**Replacing Residues in a Minibinder Against a DUF4325 Domain Protein**

Target, a DUF4325 domain-containing protein from Clostridium bornimense: MVKLIVKNITGGNTSQDEATLLKQIIYENLEEYIELDFLGMDKIPSTFFFTLFSDLIYNKGRNFIIDKIKITNLKNPDAYNRMINGTNF
Starting binder, a minibinder of 90 residues: SRVITSPEEAREAAGGEVEPPFSGLLEFSPADRREFARFAQALFRETVRYFLARAAARNGDGTEAGLSPDDRQRVEDFRPVVADVVRLAQ

In silico complex, binder last:
Amino acid sequence: MVKLIVKNITGGNTSQDEATLLKQIIYENLEEYIELDFLGMDKIPSTFFFTLFSDLIYNKGRNFIIDKIKITNLKNPDAYNRMINGTNF
Amino acid sequence: SRVITSPEEAREAAGGEVEPPFSGLLEFSPADRREFARFAQALFRETVRYFLARAAARNGDGTEAGLSPDDRQRVEDFRPVVADVVRLAQ
Repeated sequence: MVKLIVKNITGGNTSQDEATLLKQIIYENLEEYIELDFLGMDKIPSTFFFTLFSDLIYNKGRNFIIDKIKITNLKNPDAYNRMINGTNF
Repeated sequence: SRVITSPEEAREAAGGEVEPPFSGLLEFSPADRREFARFAQALFRETVRYFLARAAARNGDGTEAGLSPDDRQRVEDFRPVVADVVRLAQ
């Protein structure tokens, strides 16, 4: 298992570049169970989750994310859930 | 099992430099890029709908005029990200 302390990694920033950094770590560790720990961060913008997860969802599927990625200490879980559950055509 | 808890550890774990956001779309087929763009647009619409529902619940006005300044900014921050994805898909 790989645990990412998001606040310490990003300095508390939720920029597109920080979301891309976390995404690259996930792609380097696809064989691992991954925890993203948002302890100490404020509400995370939807754009951060979109940049972090959208191509993972497209390439690997939502079930991969649900099974492999654990989110902890998130103040706004609805933003994550909307991203992961998505909109079906 | 390991814990990544610094920018230096994170960069090492990422395998090097952070690439531009969505640069990987250029490796998709044209059909896959269009499908991804449709996904991005649908998610944006769902996000706007969510914030309008919050406005309706909070003050009875489920239009953009009812959005709090913060929620309006969140929608407006998301719009160009989706537009960029759509542009890259063409």

The site on the target has three parts. One is the strand Val2 to Ile5. Another is the helix that carries Gln16, Leu21, Gln24 and Ile25. The third is a helical surface centered on Phe50 and Tyr58, bordered by Arg82, Met83 and the tail residues Asn88 and Phe89. The starting binder laid its first strand (Arg2 to Ile4) along the target's strand through backbone hydrogen bonds. Its helix 1 and the loop after it faced Leu21 and Gln24, while its helices 3 and 4 enclosed Phe50. All structures and all binding effects described here were computed, and none was measured. Each mutant was compared with the parent sequence, meaning the best design up to that point.

The first mutant carried two replacements, P7L and F36P. The P7L, F36P form of the binder was predicted to grip the target far less tightly, so the parent sequence was kept. Pro7, at the start of helix 1, had only light contact with the target's Asn8 and Ile9. Phe36, in helix 3, lay against Ser54, Asp55 and Tyr58. The mutant gave no reliable model of the complex, so its new contacts cannot be read. Proline tends to disrupt helices, which may have counted against F36P, but the two changes were not separated.

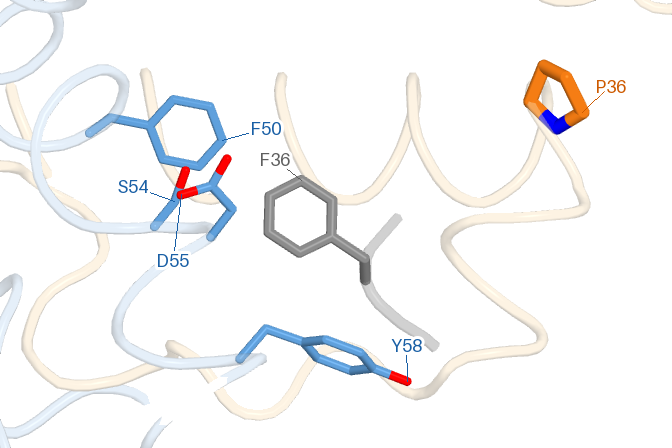
F36P, with the new side chain (orange) laid onto the parent pose beside the old one (gray), near the target's Phe50, Ser54, Asp55 and Tyr58 (blue). Here and below, any dashes link polar atoms that lie close in one sampled model; some don't hold up in repeat predictions, and the text doesn't count them.

The next mutant carried Y50H, in helix 3. Under Y50H, the predicted affinity of this binder hardly moved, and the parent sequence was retained. Tyr50 had rested on the target's Arg82. His50 did the same and added a hydrogen bond to it. Both side chains are aromatic and polar, which may be why one could stand in for the other.

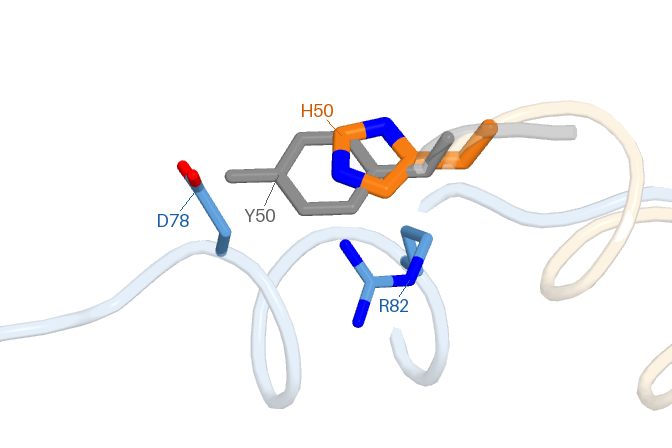
Y50H, shown with the target's Asp78 and Arg82.

V3A and R74M were then combined. Binding-wise, the V3A, R74M variant was predicted to be severely impaired, and it was set aside. Val3, in the binder's strand, had covered the target's Lys3 and Ile5, whereas Ala3 kept only a slight touch on Lys3. Met74, in helix 4, gained contact with the target's Lys43 and Pro45. The smaller alanine probably gave up nonpolar contact at the strand, though the pair does not prove that this was the cause.

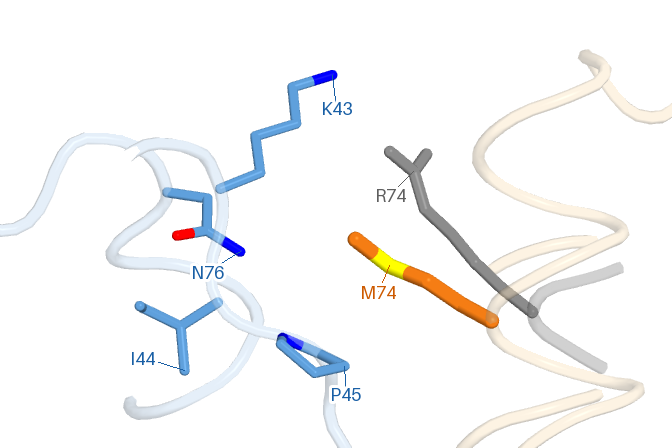
R74M, shown with the target's Lys43, Ile44, Pro45 and Asn76.

Another mutant paired D32R with F39W, both in helix 3. The D32R, F39W form of the binder was predicted to grip the target about as tightly, and the parent sequence stood. Asp32 had hydrogen-bonded to the target's Tyr58. Arg32 still lay against Tyr58 and formed a hydrogen bond to Asn59 instead. Trp39 kept Phe39's contacts with Ser54 and Ile57, as might be expected when one large aromatic residue replaces another.

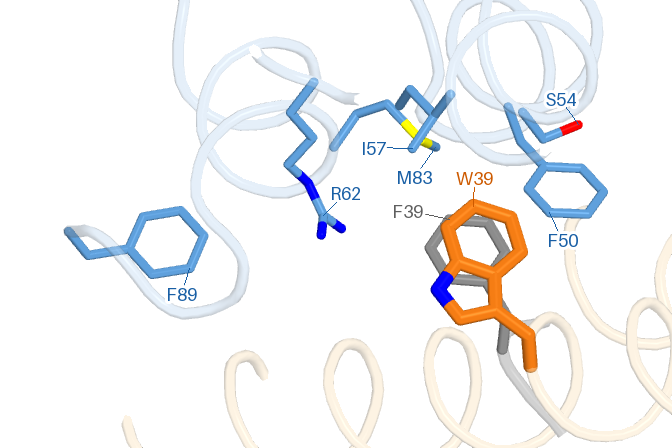
F39W, shown with the target's Phe50, Ser54, Ile57, Arg62, Met83 and Phe89.

P7S and P21G came next. Under P7S, P21G, the predicted affinity of this binder moved sharply downward, and the parent sequence was kept. Pro21, in the loop after helix 1, had sat against the target's Gln16, and Pro7 had only its light contact near Asn8 and Ile9. The model of this mutant was too uncertain to show what replaced them. Glycine is more flexible than proline and has no side chain, so P21G may have loosened the loop, but P7S could also have contributed.

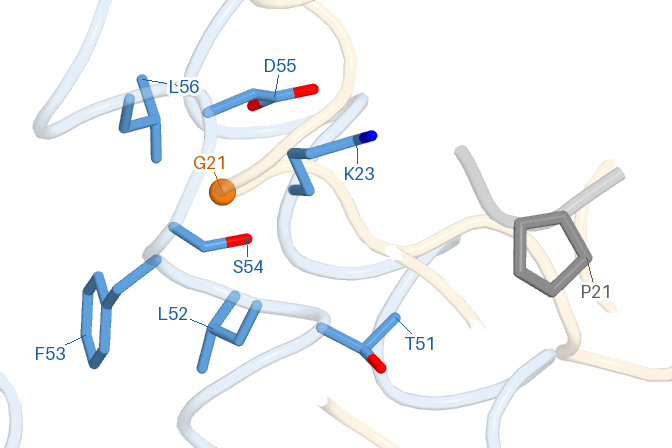
P21G, laid onto the parent pose, with the target's Lys23, Thr51, Leu52, Phe53, Ser54, Asp55 and Leu56.

The following mutant carried A14M in helix 1 and T47N in helix 3. Binding-wise, the A14M, T47N variant was predicted to be much impaired, and it was not carried forward. Ala14 had touched the target's Gln24, and Met14 reached Leu21 and Ile25 as well. The binder's Thr47 had grazed the target's Ser46, while Asn47 hydrogen-bonded to Arg82. Elsewhere, Ala10 lost Leu21, Ala13 lost Ile25, and Glu17 lost its backbone hydrogen bond to Gln24. The bulkier methionine may have displaced its neighbors, so that local gains came at their expense.

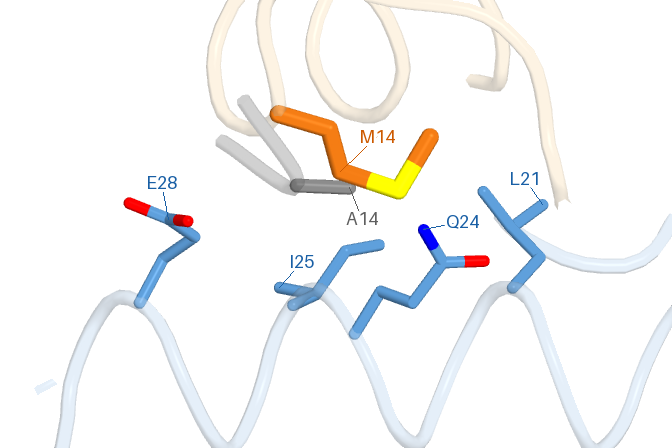
A14M, shown with the target's Leu21, Gln24, Ile25 and Glu28.

A10W was tested alone. The A10W form of the binder was predicted to grip the target far less tightly, and the parent sequence remained in place. Ala10, in helix 1, had fitted against the target's Ile9 and Leu21. No dependable model of the mutant emerged. With no second change to share the blame, the likeliest reading is that tryptophan was too large for a place that held alanine.

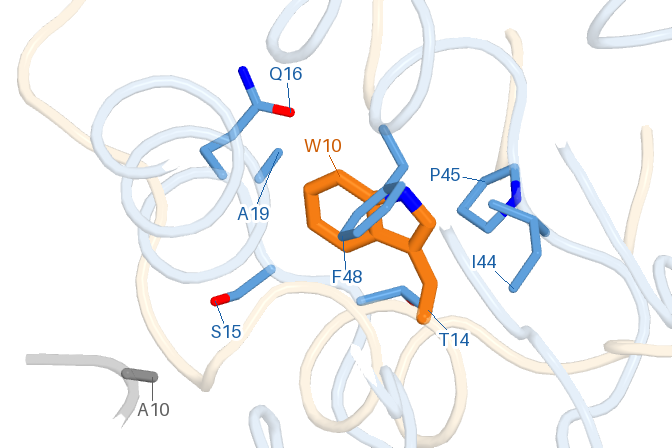
A10W, laid onto the parent pose, with the target's Thr14, Ser15, Gln16, Ala19, Ile44, Pro45 and Phe48.

Next, I4Y in the strand was joined with F36L in helix 3. Under I4Y, F36L, the predicted affinity of this binder moved steeply downward, and the mutant was dropped. Ile4 had contacted the target's Val2, Leu4 and Ile9, and its backbone had bonded to that of Lys3 and Ile5. Phe36 had covered Ser54, Asp55 and Tyr58. The modelled complex was again too doubtful to interpret, so the loss cannot be divided between the two positions.

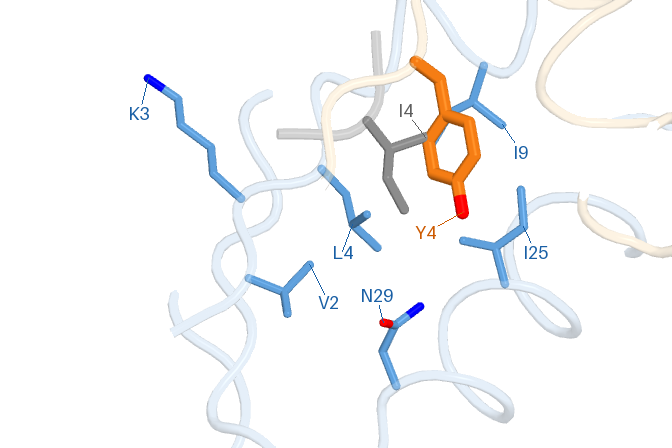
I4Y, shown with the target's Val2, Lys3, Leu4, Ile9, Ile25 and Asn29.

E19R changed the loop after helix 1. Binding-wise, the E19R variant was predicted to be improved, and it became the new parent sequence. Glu19 had met the target's Gln24 through a backbone hydrogen bond, and Arg19 kept that bond. At a distance, Tyr50 gained a hydrogen bond to Asp78, while Asp32 lost its backbone bond to Tyr58. These contacts do not explain the gain.

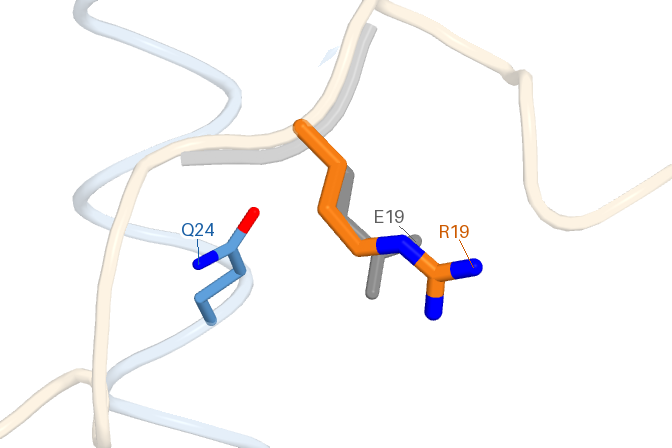
E19R, shown with the target's Gln24.

T5Q and V18F were then introduced into the Arg19 parent. The T5Q, V18F form of the binder was predicted to grip the target less tightly, and the parent sequence was kept. Thr5, just after the strand, had touched the target's Ile5 and hydrogen-bonded to Asn8. Gln5 kept only the first contact. Val18 had lain against Thr20 and Leu21, but Phe18 merely brushed Gln24. The larger phenylalanine may not have fitted where valine did, although the effect of T5Q cannot be excluded.

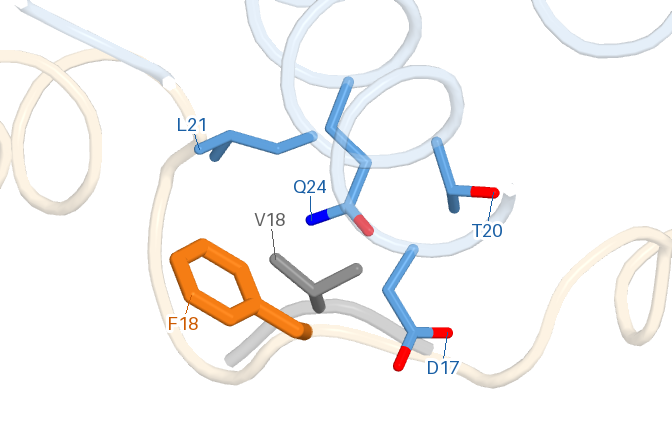
V18F, shown with the target's Asp17, Thr20, Leu21 and Gln24.

E17P altered the loop beside helix 1. Under E17P, the predicted affinity of this binder stayed about where it was, and the parent sequence was unchanged. Glu17 had contacted the target's Gln24 through its backbone, and Pro17 preserved that hydrogen bond. The side chain itself probably contributed little.

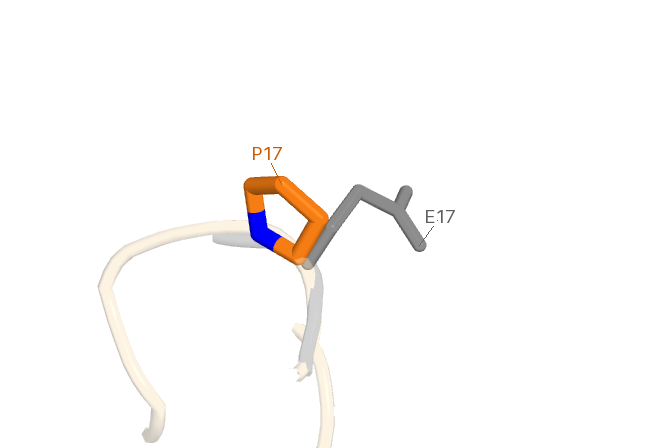
E17P, at a point where no target residue lies close enough to be drawn.

The next mutant combined F28R, in the loop before helix 3, with L43Q, in that helix. Binding-wise, the F28R, L43Q variant was predicted to be improved, and both replacements were carried forward. Phe28 had lain against the target's Tyr58, whereas Arg28 formed a salt bridge with Asp55, a natural pairing of opposite charges. Gln43 kept Leu43's contacts with Phe50 and Met83. The share owed to each change is unknown.

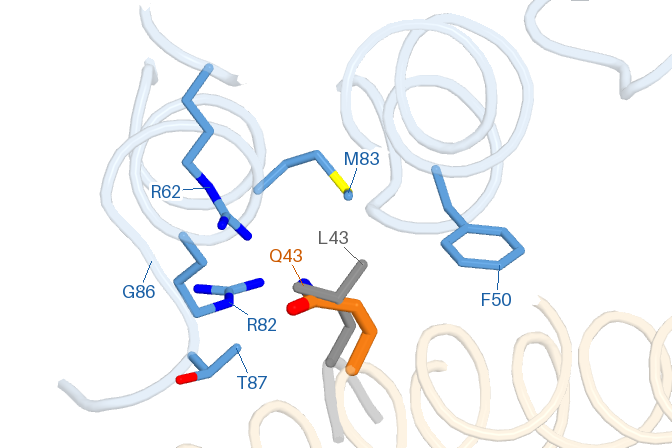
L43Q, shown with the target's Phe50, Arg62, Arg82, Met83, Gly86 and Thr87.

T5D and E8R followed. The T5D, E8R form of the binder was predicted to grip the target about as tightly, and the parent sequence was retained. Asp5 kept the contact with the target's Ile5 but lost Thr5's hydrogen bond to Asn8. Residue 8, in helix 1, had no steady contact before or after. The lost bond was perhaps worth little, unless E8R made up for it.

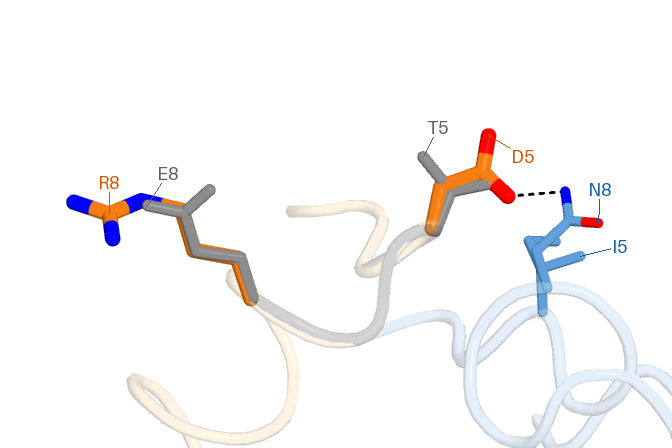
T5D and E8R, shown with the target's Ile5 and Asn8.

I4F and A10S were paired next. Under I4F, A10S, the predicted affinity of this binder moved far downward, and the mutant was not adopted. Ser10 kept Ala10's contacts with the target's Ile9 and Leu21. Phe4 retained Ile9 but lost Val2 and the backbone bonds to Lys3 and Ile5, and nearby Ser1 and Arg2 lost their contacts with Met1. The larger phenylalanine may have disturbed the pairing of the strands, though A10S was also present.

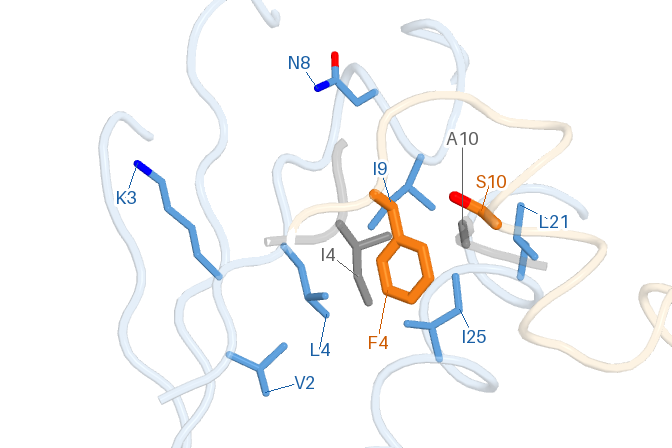
I4F and A10S, shown with the target's Val2, Lys3, Leu4, Asn8, Ile9, Leu21 and Ile25.

E17A returned to the loop. Binding-wise, the E17A variant was predicted to be essentially unchanged, and the parent sequence stood. Ala17 kept the backbone hydrogen bond to the target's Gln24, as Pro17 had, which again suggests that the side chain here matters little.

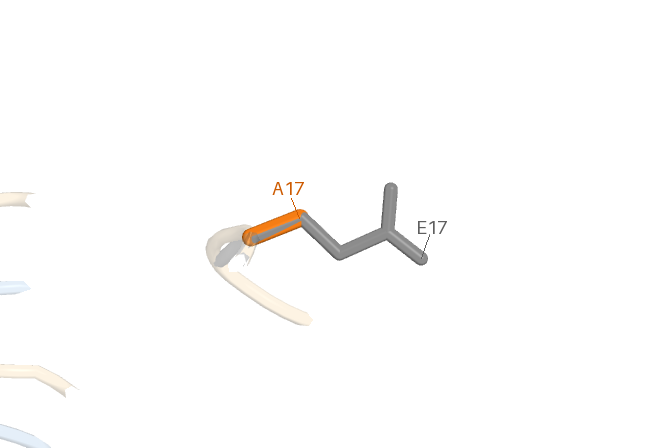
E17A, again with no target residue close enough to be drawn.

R19I was combined with E35N, in helix 3. The R19I, E35N form of the binder was predicted to grip the target about as tightly, and it did not replace the parent sequence. Ile19 kept the backbone bond to the target's Gln24, and Asn35 still lay against Tyr58 as Glu35 had. Arginine's charge at position 19 may therefore not be essential, provided that E35N was not compensating for its loss.

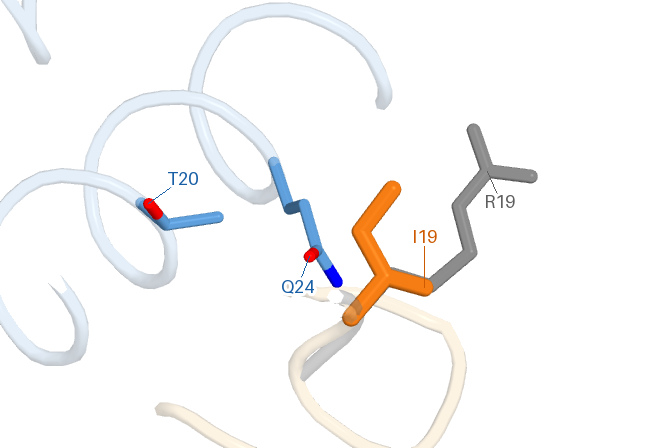
R19I, shown with the target's Thr20 and Gln24.

P21E in the loop and F78M in helix 4 were tried together. Under P21E, F78M, the predicted affinity of this binder moved heavily downward, and the parent sequence was kept. Glu21 left the target's Gln16 for Thr51. Met78 held Thr47 and Phe50 but lost the contact Phe78 had made with Ser46. Gln43 also lost Met83, and Val81 lost Thr47. Methionine lacks phenylalanine's aromatic ring, which may have weakened the packing, but P21E may share the responsibility.

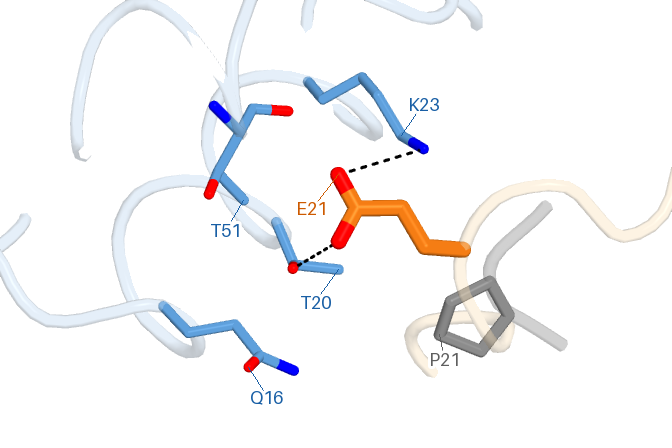
P21E, with the parent binder laid onto the new pose, near the target's Gln16, Thr20, Lys23 and Thr51.

P21E appeared again, now with R28Y. Binding-wise, the P21E, R28Y variant was predicted to be badly impaired, and it was rejected. Pro21 had touched the target's Gln16, and Arg28 had formed the salt bridge with Asp55. The mutant's own contacts could not be modelled with confidence. Tyrosine has no positive charge to offer Asp55, which may have hurt, but the effect was not isolated from that of P21E.

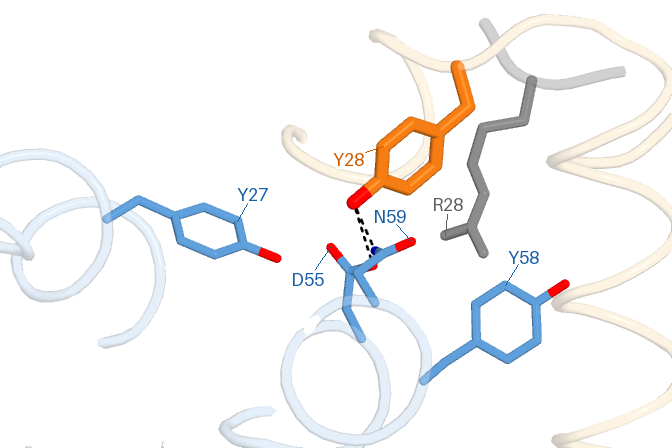
R28Y, shown with the target's Tyr27, Asp55, Tyr58 and Asn59.

The last mutant carried F39K in helix 3 and R74E in helix 4. The F39K, R74E form of the binder was predicted to grip the target more tightly, and both replacements were adopted. Phe39 had covered the target's Ser54, Ile57, Tyr58 and Met83. Lys39 kept Tyr58, moved onto Asn88 and Phe89, and hydrogen-bonded to the backbone of Asn88. Arg74 had made no steady contact, whereas Glu74 touched Pro45 and hydrogen-bonded to Ser46. Gln43 also gained a hydrogen bond to Asn88. Polar side chains probably suited these partly polar surroundings, but the two changes were not tested apart.

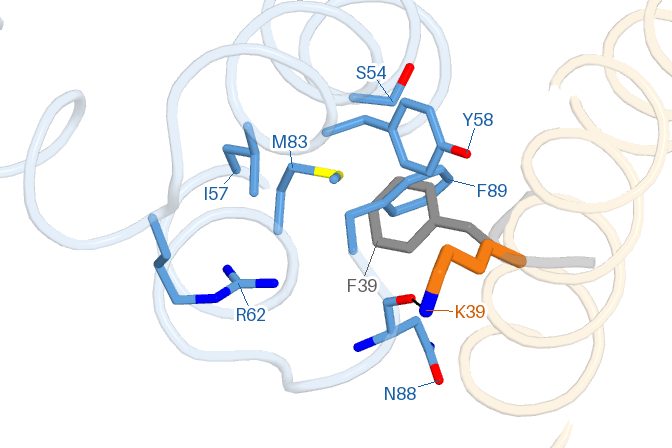
F39K, shown with the target's Ser54, Ile57, Tyr58, Arg62, Met83, Asn88 and Phe89.

This last mutant was the best design overall. It carried E19R, F28R, F39K, L43Q and R74E, and its predicted affinity was far better than that of the starting binder.

Final binder: SRVITSPEEAREAAGGEVRPPFSGLLERSPADRREFARKAQAQFRETVRYFLARAAARNGDGTEAGLSPDDRQEVEDFRPVVADVVRLAQ

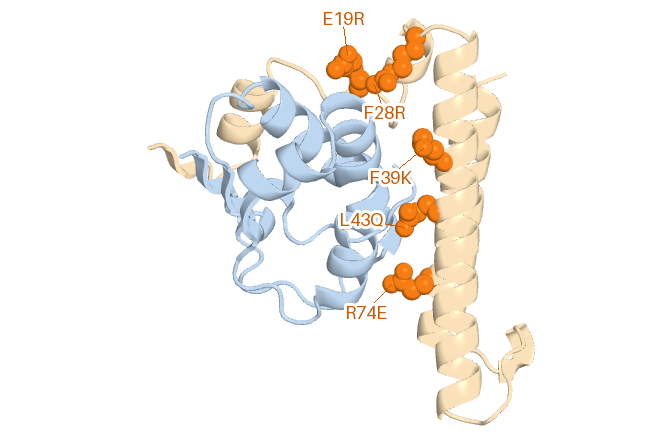
The whole final complex, with the target in pale blue, the binder in pale orange, and the side chains that differ from the start as orange spheres.

The predictions favor a binder that meets this target with a nonpolar core and a polar rim. At the strand, they favor Val3 and Ile4: the smaller alanine at 3 and the aromatic residues at 4 appeared only in losing pairs. In helix 1, Ala10 should stay small, since tryptophan alone was costly. Ala14 and Val18 are also best left alone, though their larger replacements were never tested singly. Pro7 and Pro21 are prudent to keep, because every mutant that changed either one lost, always in company with another change. Around the target's Phe50 and Tyr58, Phe36 and Phe78 are likewise best retained.

Some positions allow more freedom. Residues 17 and 19 meet Gln24 through the backbone, so their side chains can vary. Alanine and proline were tolerated at 17, and arginine was favored over glutamate at 19. At position 50, either tyrosine or histidine served against Arg82.

At the rim, the predictions favor a positive side chain at 28, near Asp55 and Asn59, where the final model shows Arg28 hydrogen-bonded to Asn59. They also favor lysine at 39 and glutamine at 43, near Asn88, and glutamate at 74, near Ser46. These four gains came in pairs, so the worth of each alone remains uncertain. What to avoid, on this evidence, is bulk against Ile9 and Leu21, disturbance of the paired strands, and changes to the loop proline at 21.